# Mutating a Minibinder Against Conjugal Transfer Protein TraA

The target was the conjugal transfer protein TraA from Alphaproteobacteria.

Target sequence: MRELTDSRKAFEEVRPFGWRDAEAAYAKNPALPAEAASGRVQRAITALQLETEIRTDRADLGKRADRFIDNWKKLEAKSLAQYQGSDIGGYRATRRTMGEMAYKLERDPQLKSVLANRKAALGIAMDSQRSIGRELCFKHGIDYGIGRGIGIGM

Starting minibinder sequence: SKKEKIIKKLLKQDLSPKSKEAIKKLLASYFKQVAKAKKSGKSPESVKTELFGNLIIPIIAIVIPN

A model of the two together, with the target as the first chain:
């Protein structure tokens, strides 16, 4: 049994997430305690750095997902306002931008995976069989191919 | 000892007073647990090795930049 609880509080004042990263490194590499105790600490350093990178990459991916949802909702609202205000050129341009976002999303498997758990925020059914970018286009009546046509005729 | 040499090497880093205090608390906890193991009976070499090994990664997390 490990009895480092009081030390954990002092440690976390210096490195708030470092204890969790250390626990993950131990869990994935059970031989690390014995290796570190024999003076071979390099593998422990590498394992800790990797867990820190995994955690920060996940946090960054969450921020990318938040930005996508926010941008999509803004464009959705903008297109509705343009349609209601008879700005048909703006409406079509906004829908083209939405198609481009959906197309780019389909080419980003990490972002797709995170957004697959957040379909409700995008107004999509959780049990949809279409991939997310195609479902977003389908929901809004946007031709998915419009995003692919950047630089070449649609 | 070998264990002391490893710790002294890690502590040569230019560390903040808070970081040094956190490491000192970790080391105090380790020595306390070793003393407890000795008092409650025989402490096999593997138990001492495990206690030290579990200490090292937290110390590394304090001393290396992220």
């Amino acid at each position: 049994m490990r009895e480092l609880t009081d030390s954990r509080k002092a440690f976390e004042e210096v490195r708030p997430f470092g204890w969790r990263d250390a626990e993950a490194a131990y869990a994935k590499n059970p031989a690390l305690p014995a290796e570190a105790a024999s003076g071979r600490v390099q593998r422990a350093i590498t394992a800790l750095q990797l867990e820190t990178e995994i955690r920060t990459d996940r946090a960054d991916l969450g921020k990318r997902a938040d930005r996508f949802i926010d941008n999509w909702k803004k464009l959705e609202a903008k297109s509705l306002a343009q349609y209601q205000g008879s700005d048909i050129g703006g409406y079509r341009a906004t829908r083209r931008t939405m198609g481009e976002m959906a197309y780019k999303l389909e080419r980003d498997p990490q972002l797709k995976s995170v957004l697959a758990n957040r379909k409700a925020a995008l107004g999509i059914a959780m049990d949809s069989q279409r991939s997310i970018g195609r479902e977003l286009c389908f929901k809004h009546g946007i031709d998915y191919g419009i995003g692919r046509g950047i630089g070449i005729g649609m | 000892s070998k264990k002391e040499k490893i710790i002294k090497k890690l502590l040569k880093q230019d560390l903040s007073p808070k970081s040094k205090e956190a490491i000192k608390k970790l080391l105090a906890s380790y020595f306390k647990q070793v003393a407890k193991a000795k008092k409650s009976g025989k402490s096999p070499e593997s138990v001492k090795t495990e206690l030290f090994g579990n200490l090292i990664i937290p110390i590394i997390a304090i001393v290396i930049p992220n």

All structures and binding outcomes described here came from computation, and none was measured in an experiment.

## Round 1: K2Y+T49V

K2Y+T49V was predicted to impair binding relative to the starting sequence, which served as the working design. An aromatic ring replaced a positive charge in the binder's first helix, and a methyl group replaced a hydroxyl in its third. Neither design could be placed reliably on TraA, so no contacts explained the result. Both mutations were dropped.

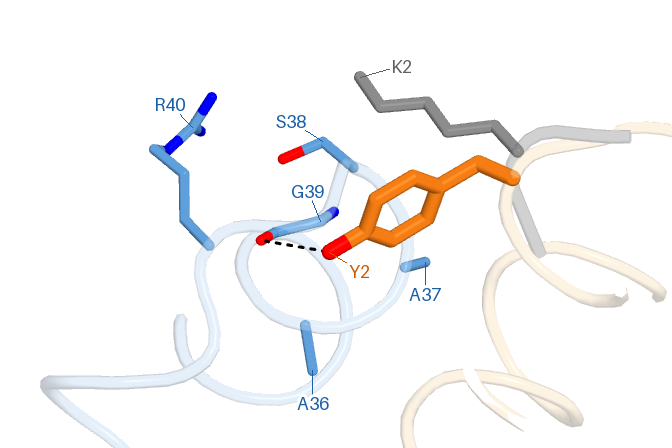
Binder mutation K2Y with target residues A36 to R40, showing the old side chain in gray, the new one in orange and the target's residues in blue. Dashes in these pictures mark polar contacts in a single prediction; only those that persist from model to model count as bonds in the text.

## Round 2: I6M+K36R

With I6M+K36R, predicted affinity fell. Both mutations were conservative: binder position 6 in helix 1 stayed hydrophobic but lost its branch, and position 36 in helix 2 stayed positive. The binding mode was still uncertain, leaving the cause open, and the starting sequence was retained.

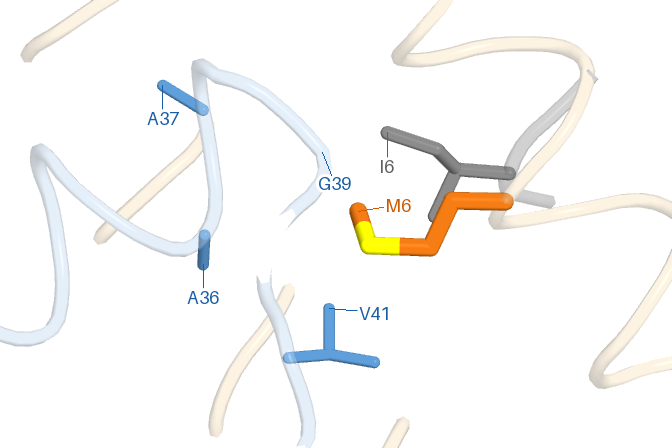
Binder mutation I6M with target residues A36, A37, G39 and V41.

## Round 3: N54E+I60S

The N54E+I60S variant was expected to be a weaker binder and was set aside. Helix 3 gained a negative charge and exchanged a large hydrophobic side chain for a small polar one. Losing nonpolar surface may have mattered, but there was no dependable model of the complex to confirm it.

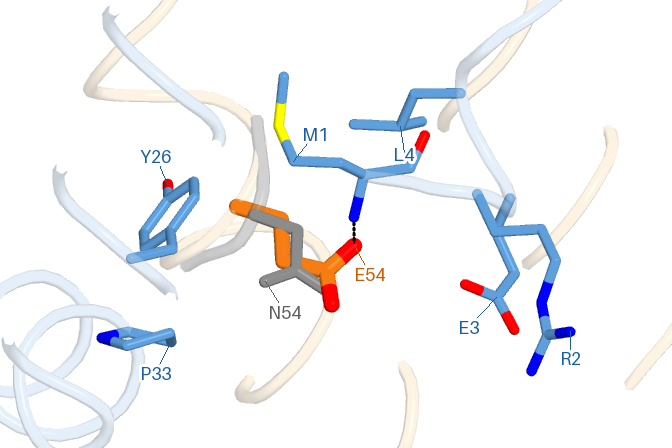
Binder mutation N54E with target residues M1 to L4, Y26 and P33.

## Round 4: S19L+N54L

S19L+N54L was expected to hurt binding. Leucines replaced polar residues in binder helices 2 and 3, yet no clear placement on the target emerged. Extra hydrophobicity at this pair of sites brought no predicted benefit, and the working design stayed as it was.

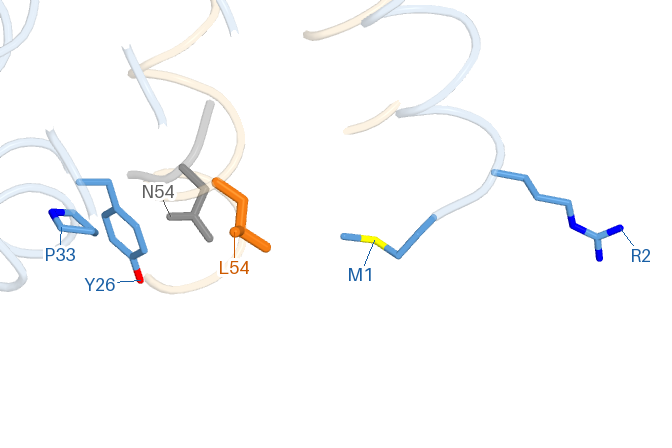
Binder mutation N54L with target residues M1, R2, Y26 and P33.

## Round 5: L55T+I57E

Predicted affinity was lower for L55T+I57E, which was not kept. Two hydrophobic residues of binder helix 3 gave way to a polar and a charged one. This could have removed surface useful for folding or binding, although the contacts were unresolved both before and after.

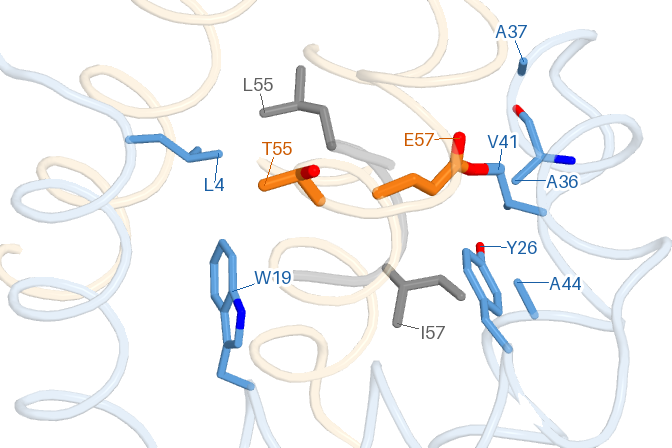
Binder mutations L55T+I57E with target residues including L4, W19, Y26 and V41.

## Round 6: I56V+N66Q

I56V+N66Q was predicted to improve binding, and it became the working design. For the first time, the binder took a well-defined position on TraA. Its V56, in helix 3, rested against target A36, while Q66, in the terminal loop, lay against target R15.

Valine is one carbon smaller than isoleucine and may have let the helix sit closer to the small alanine. Glutamine is one carbon longer than asparagine and may have reached the arginine more easily. Because the mutations arrived together, neither could be credited alone.

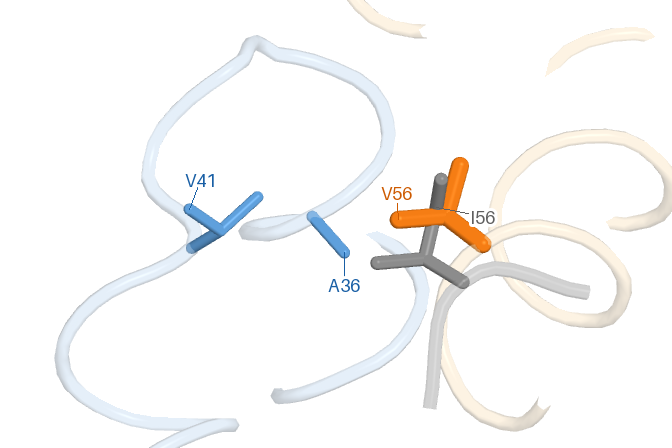
Binder mutation I56V with target residues A36 and V41.

## Round 7: I6V+A61D

Predicted affinity fell sharply with I6V+A61D. In the working design, binder I6 covered target G39, while binder A61 touched target F11 and made a backbone hydrogen bond to target R15. The variant had no reliable placement and was discarded.

Aspartate might seem a natural partner for a nearby arginine. Here, however, it would probably have been pressed against a phenylalanine ring, where shedding the water around a charge is costly. The shorter valine may also have covered G39 less well.

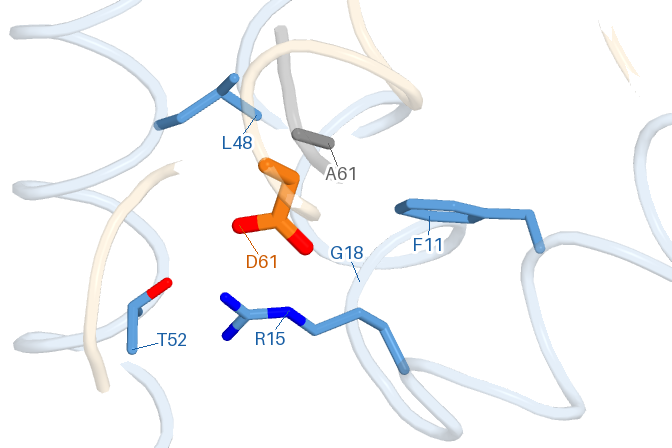
Binder mutation A61D with target residues F11, R15, G18, L48 and T52.

## Round 8: V56A+I60N

V56A+I60N was predicted to impair binding severely. Binder I60 had nestled among target V41, I45 and L48, an aliphatic patch, and binder V56 had met target A36. After the mutations, the binding mode was undefined. Asparagine's amide would have found no hydrogen-bonding partner among those side chains, and alanine may have been too short to reach A36. The working design kept V56 and I60.

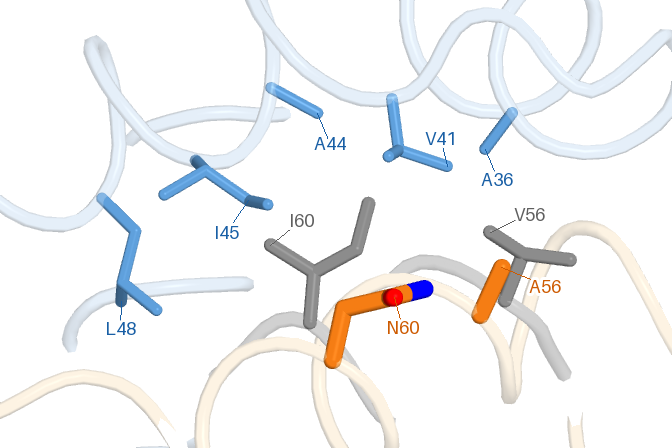
Binder mutations V56A+I60N with target residues A36, V41, A44, I45 and L48.

## Round 9: L26E+F52W

The L26E+F52W variant was expected to be a much weaker binder. Beforehand, L26 in binder helix 2 had leaned on target W19, and F52 in helix 3 on target A37. Afterward, no contacts could be assigned with confidence. Glutamate was plausibly a poor match for the largely nonpolar indole of W19, and the new tryptophan may have been too bulky for its site. Neither mutation was carried forward.

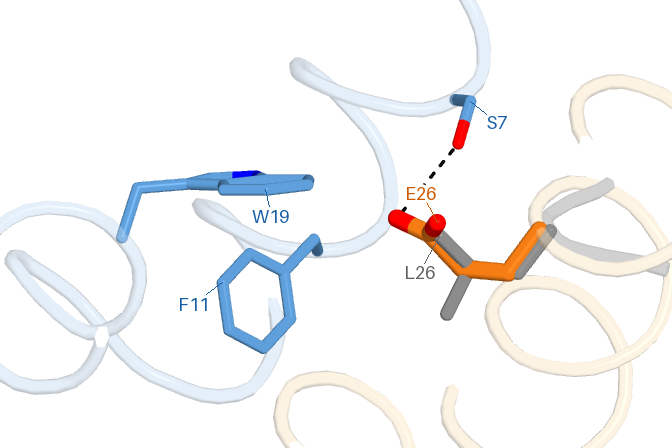
Binder mutation L26E with target residues S7, F11 and W19.

## Round 10: S19N+I64E

S19N+I64E was expected to hurt binding and was not adopted. Binder S19 had only grazed target V14, whereas I64, in the binder's terminal loop, had contacted target I45 and formed a backbone hydrogen bond with target R15. The variant's position on TraA was uncertain. A likely reading was that glutamate could not replace the hydrophobic contact with I45, though S19N may have contributed.

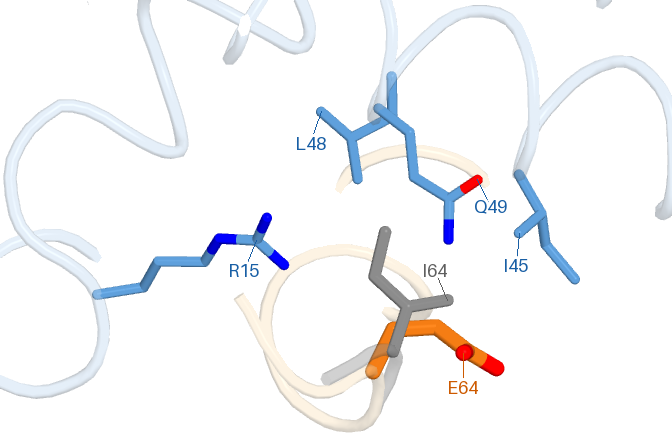
Binder mutation I64E with target residues R15, I45, L48 and Q49.

## Round 11: A22R+A61S

Predicted affinity was far lower with A22R+A61S. The binder's A22, in helix 2, had sat against target A10, and its A61 had engaged target F11 and R15. The variant lacked a trustworthy bound structure and was dropped.

Contact between two alanines implies closely spaced helices, so arginine may not have fitted. Serine, like aspartate in round 7, would have put a polar group beside F11. Both results suggested that binder position 61 preferred a nonpolar residue, but neither tested it alone.

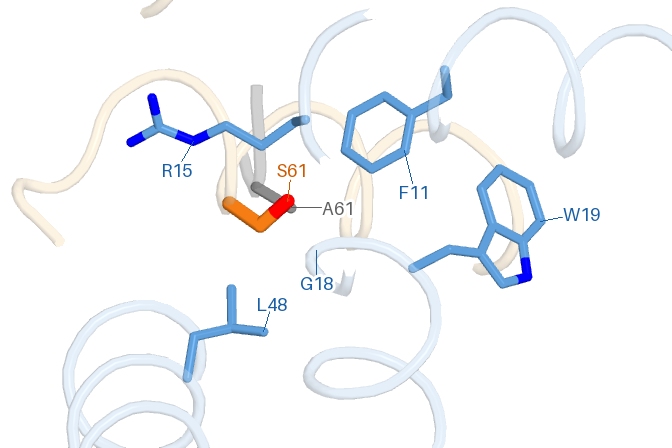
Binder mutation A61S with target residues F11, R15, G18, W19 and L48.

## Round 12: K2M+G53R

K2M+G53R was predicted to impair binding greatly, so the working design stood. Binder K2 had lain along target S38 and hydrogen-bonded to its backbone, which methionine's side chain could not do. G53, in binder helix 3, had just brushed target P33 and A37. The variant could not be positioned reliably, but crowding was one possible cause: a glycine that makes little contact may still mark a spot with little room.

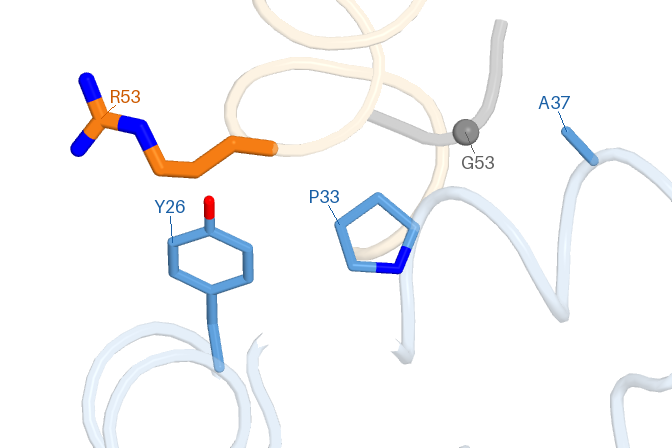
Binder mutation G53R, overlaid on the working design's pose, with target residues Y26, P33 and A37.

## Round 13: F52V+I62Q

With F52V+I62Q, predicted affinity fell steeply. Binder F52 had covered target A37, and binder I62, also in helix 3, had touched target F11 while making a backbone hydrogen bond to target R15. No clear binding mode remained, and the pair was discarded.

Glutamine could in principle have kept the backbone bond, so reduced hydrophobic contact seemed the likelier explanation. Both a larger and a smaller residue had now fared poorly at binder position 52, though each came with a second mutation.

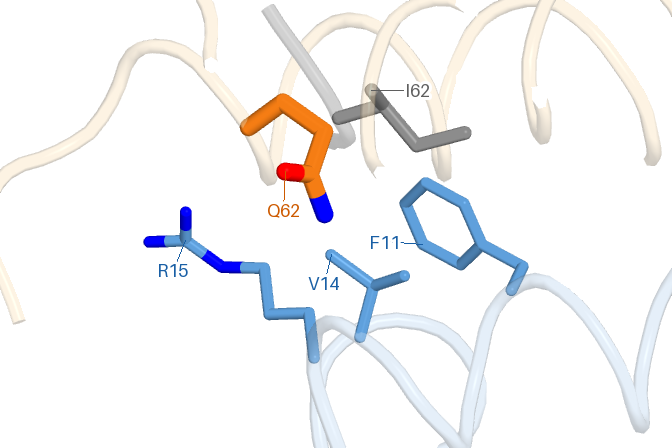
Binder mutation I62Q with target residues F11, V14 and R15.

## Round 14: I6R+G53I

The I6R+G53I variant was expected to be a far weaker binder and was set aside. Binder I6 had rested on target G39, and binder G53 had skimmed target P33 and A37, but the new residues could not be placed with confidence. Arginine may have been a poor substitute for a compact nonpolar contact, and isoleucine may have overfilled the space left by glycine, consistent with round 12.

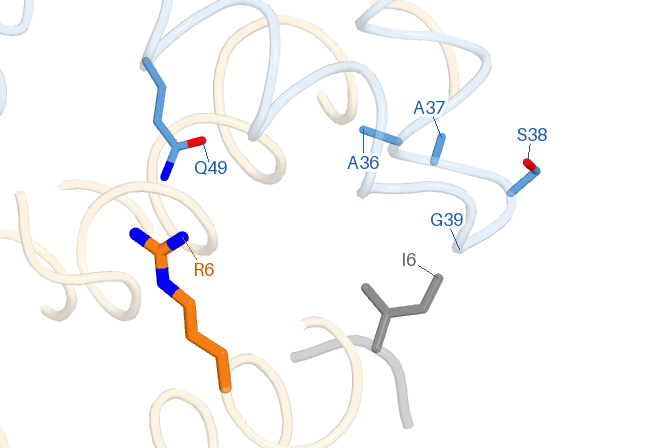
Binder mutation I6R, overlaid on the working design's pose, with target residues A36 to G39 and Q49.

## Round 15: K2R+K3Q

K2R+K3Q was expected to hurt binding and was not kept. In binder helix 1, K2 had hydrogen-bonded to the backbone of target S38, while K3 had no lasting contact with TraA. The variant's placement was unresolved. Arginine can also donate hydrogen bonds, so the old contacts did not readily explain the loss.

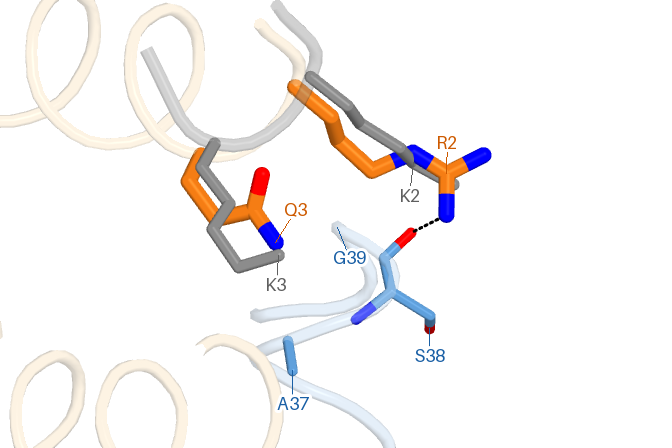
Binder mutations K2R+K3Q with target residues A37, S38 and G39.

## Round 16: P58F+I60L

Predicted affinity rose greatly with P58F+I60L, and both mutations entered the working design. In binder helix 3, P58 had touched only target F11, whereas F58 reached target F11, W19 and A22. Binder L60 kept isoleucine's contacts with target V41 and I45 but lost the one with L48. Elsewhere, binder I64 picked up target L48, and binder L26 gained target F11.

Phenylalanine probably filled the aromatic patch more completely, and removing proline, which lacks a backbone amide hydrogen, may have steadied the helix. Leucine preserved the hydrophobic character that serine and asparagine had removed in rounds 3 and 8. Each mutation's share of the gain remained unknown.

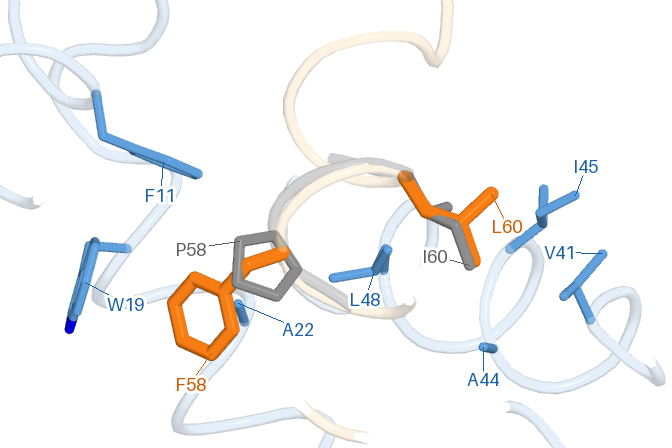
Binder mutations P58F+I60L with target residues F11, W19, A22, V41, A44, I45 and L48.

## The resulting design

The best design overall carried I56V+P58F+I60L+N66Q. It was expected to be a much stronger binder than the starting sequence, and its interface was modelled with confidence.

Final sequence: SKKEKIIKKLLKQDLSPKSKEAIKKLLASYFKQVAKAKKSGKSPESVKTELFGNLVIFILAIVIPQ

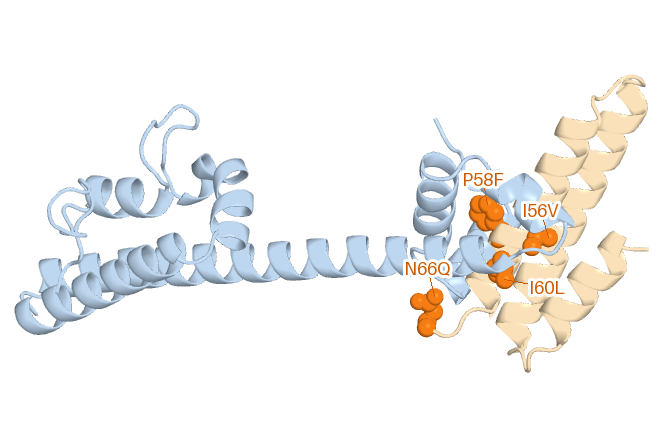
The whole final complex, with the target in pale blue, the binder in pale orange and the side chains that differ from the start as orange spheres.

## What TraA wanted from a binder

The predictions favored a mostly hydrophobic interface centered on binder helix 3. Around target F11 and W19, they favored an aromatic residue at binder position 58, supported by aliphatic L26 and I62 and a small A61. The target patch of V41, I45 and L48 was matched by aliphatic side chains at binder positions 60 and 64.

Along target L32 to G39, fit appeared to matter as well as hydrophobicity. Binder I57 met target L32 and P33, while binder T49, V56, F52 and I6 covered target A34, A36, A37 and G39, respectively. From helix 2, binder A22 and K25 met target A10 and S7.

The polar contacts centered on target R15, which formed backbone hydrogen bonds with binder A61, I62 and I64 and lay against binder Q66. Binder E50 added a hydrogen bond to target Y26.

The predictions disfavored variants with polar or charged residues at binder positions 6, 26, 57, 60, 61, 62 or 64, with bulky residues at 22 or 53, with alanine at 56, or with tryptophan or valine at 52. Since every mutation was tested in a pair, these single-position preferences remained inferences.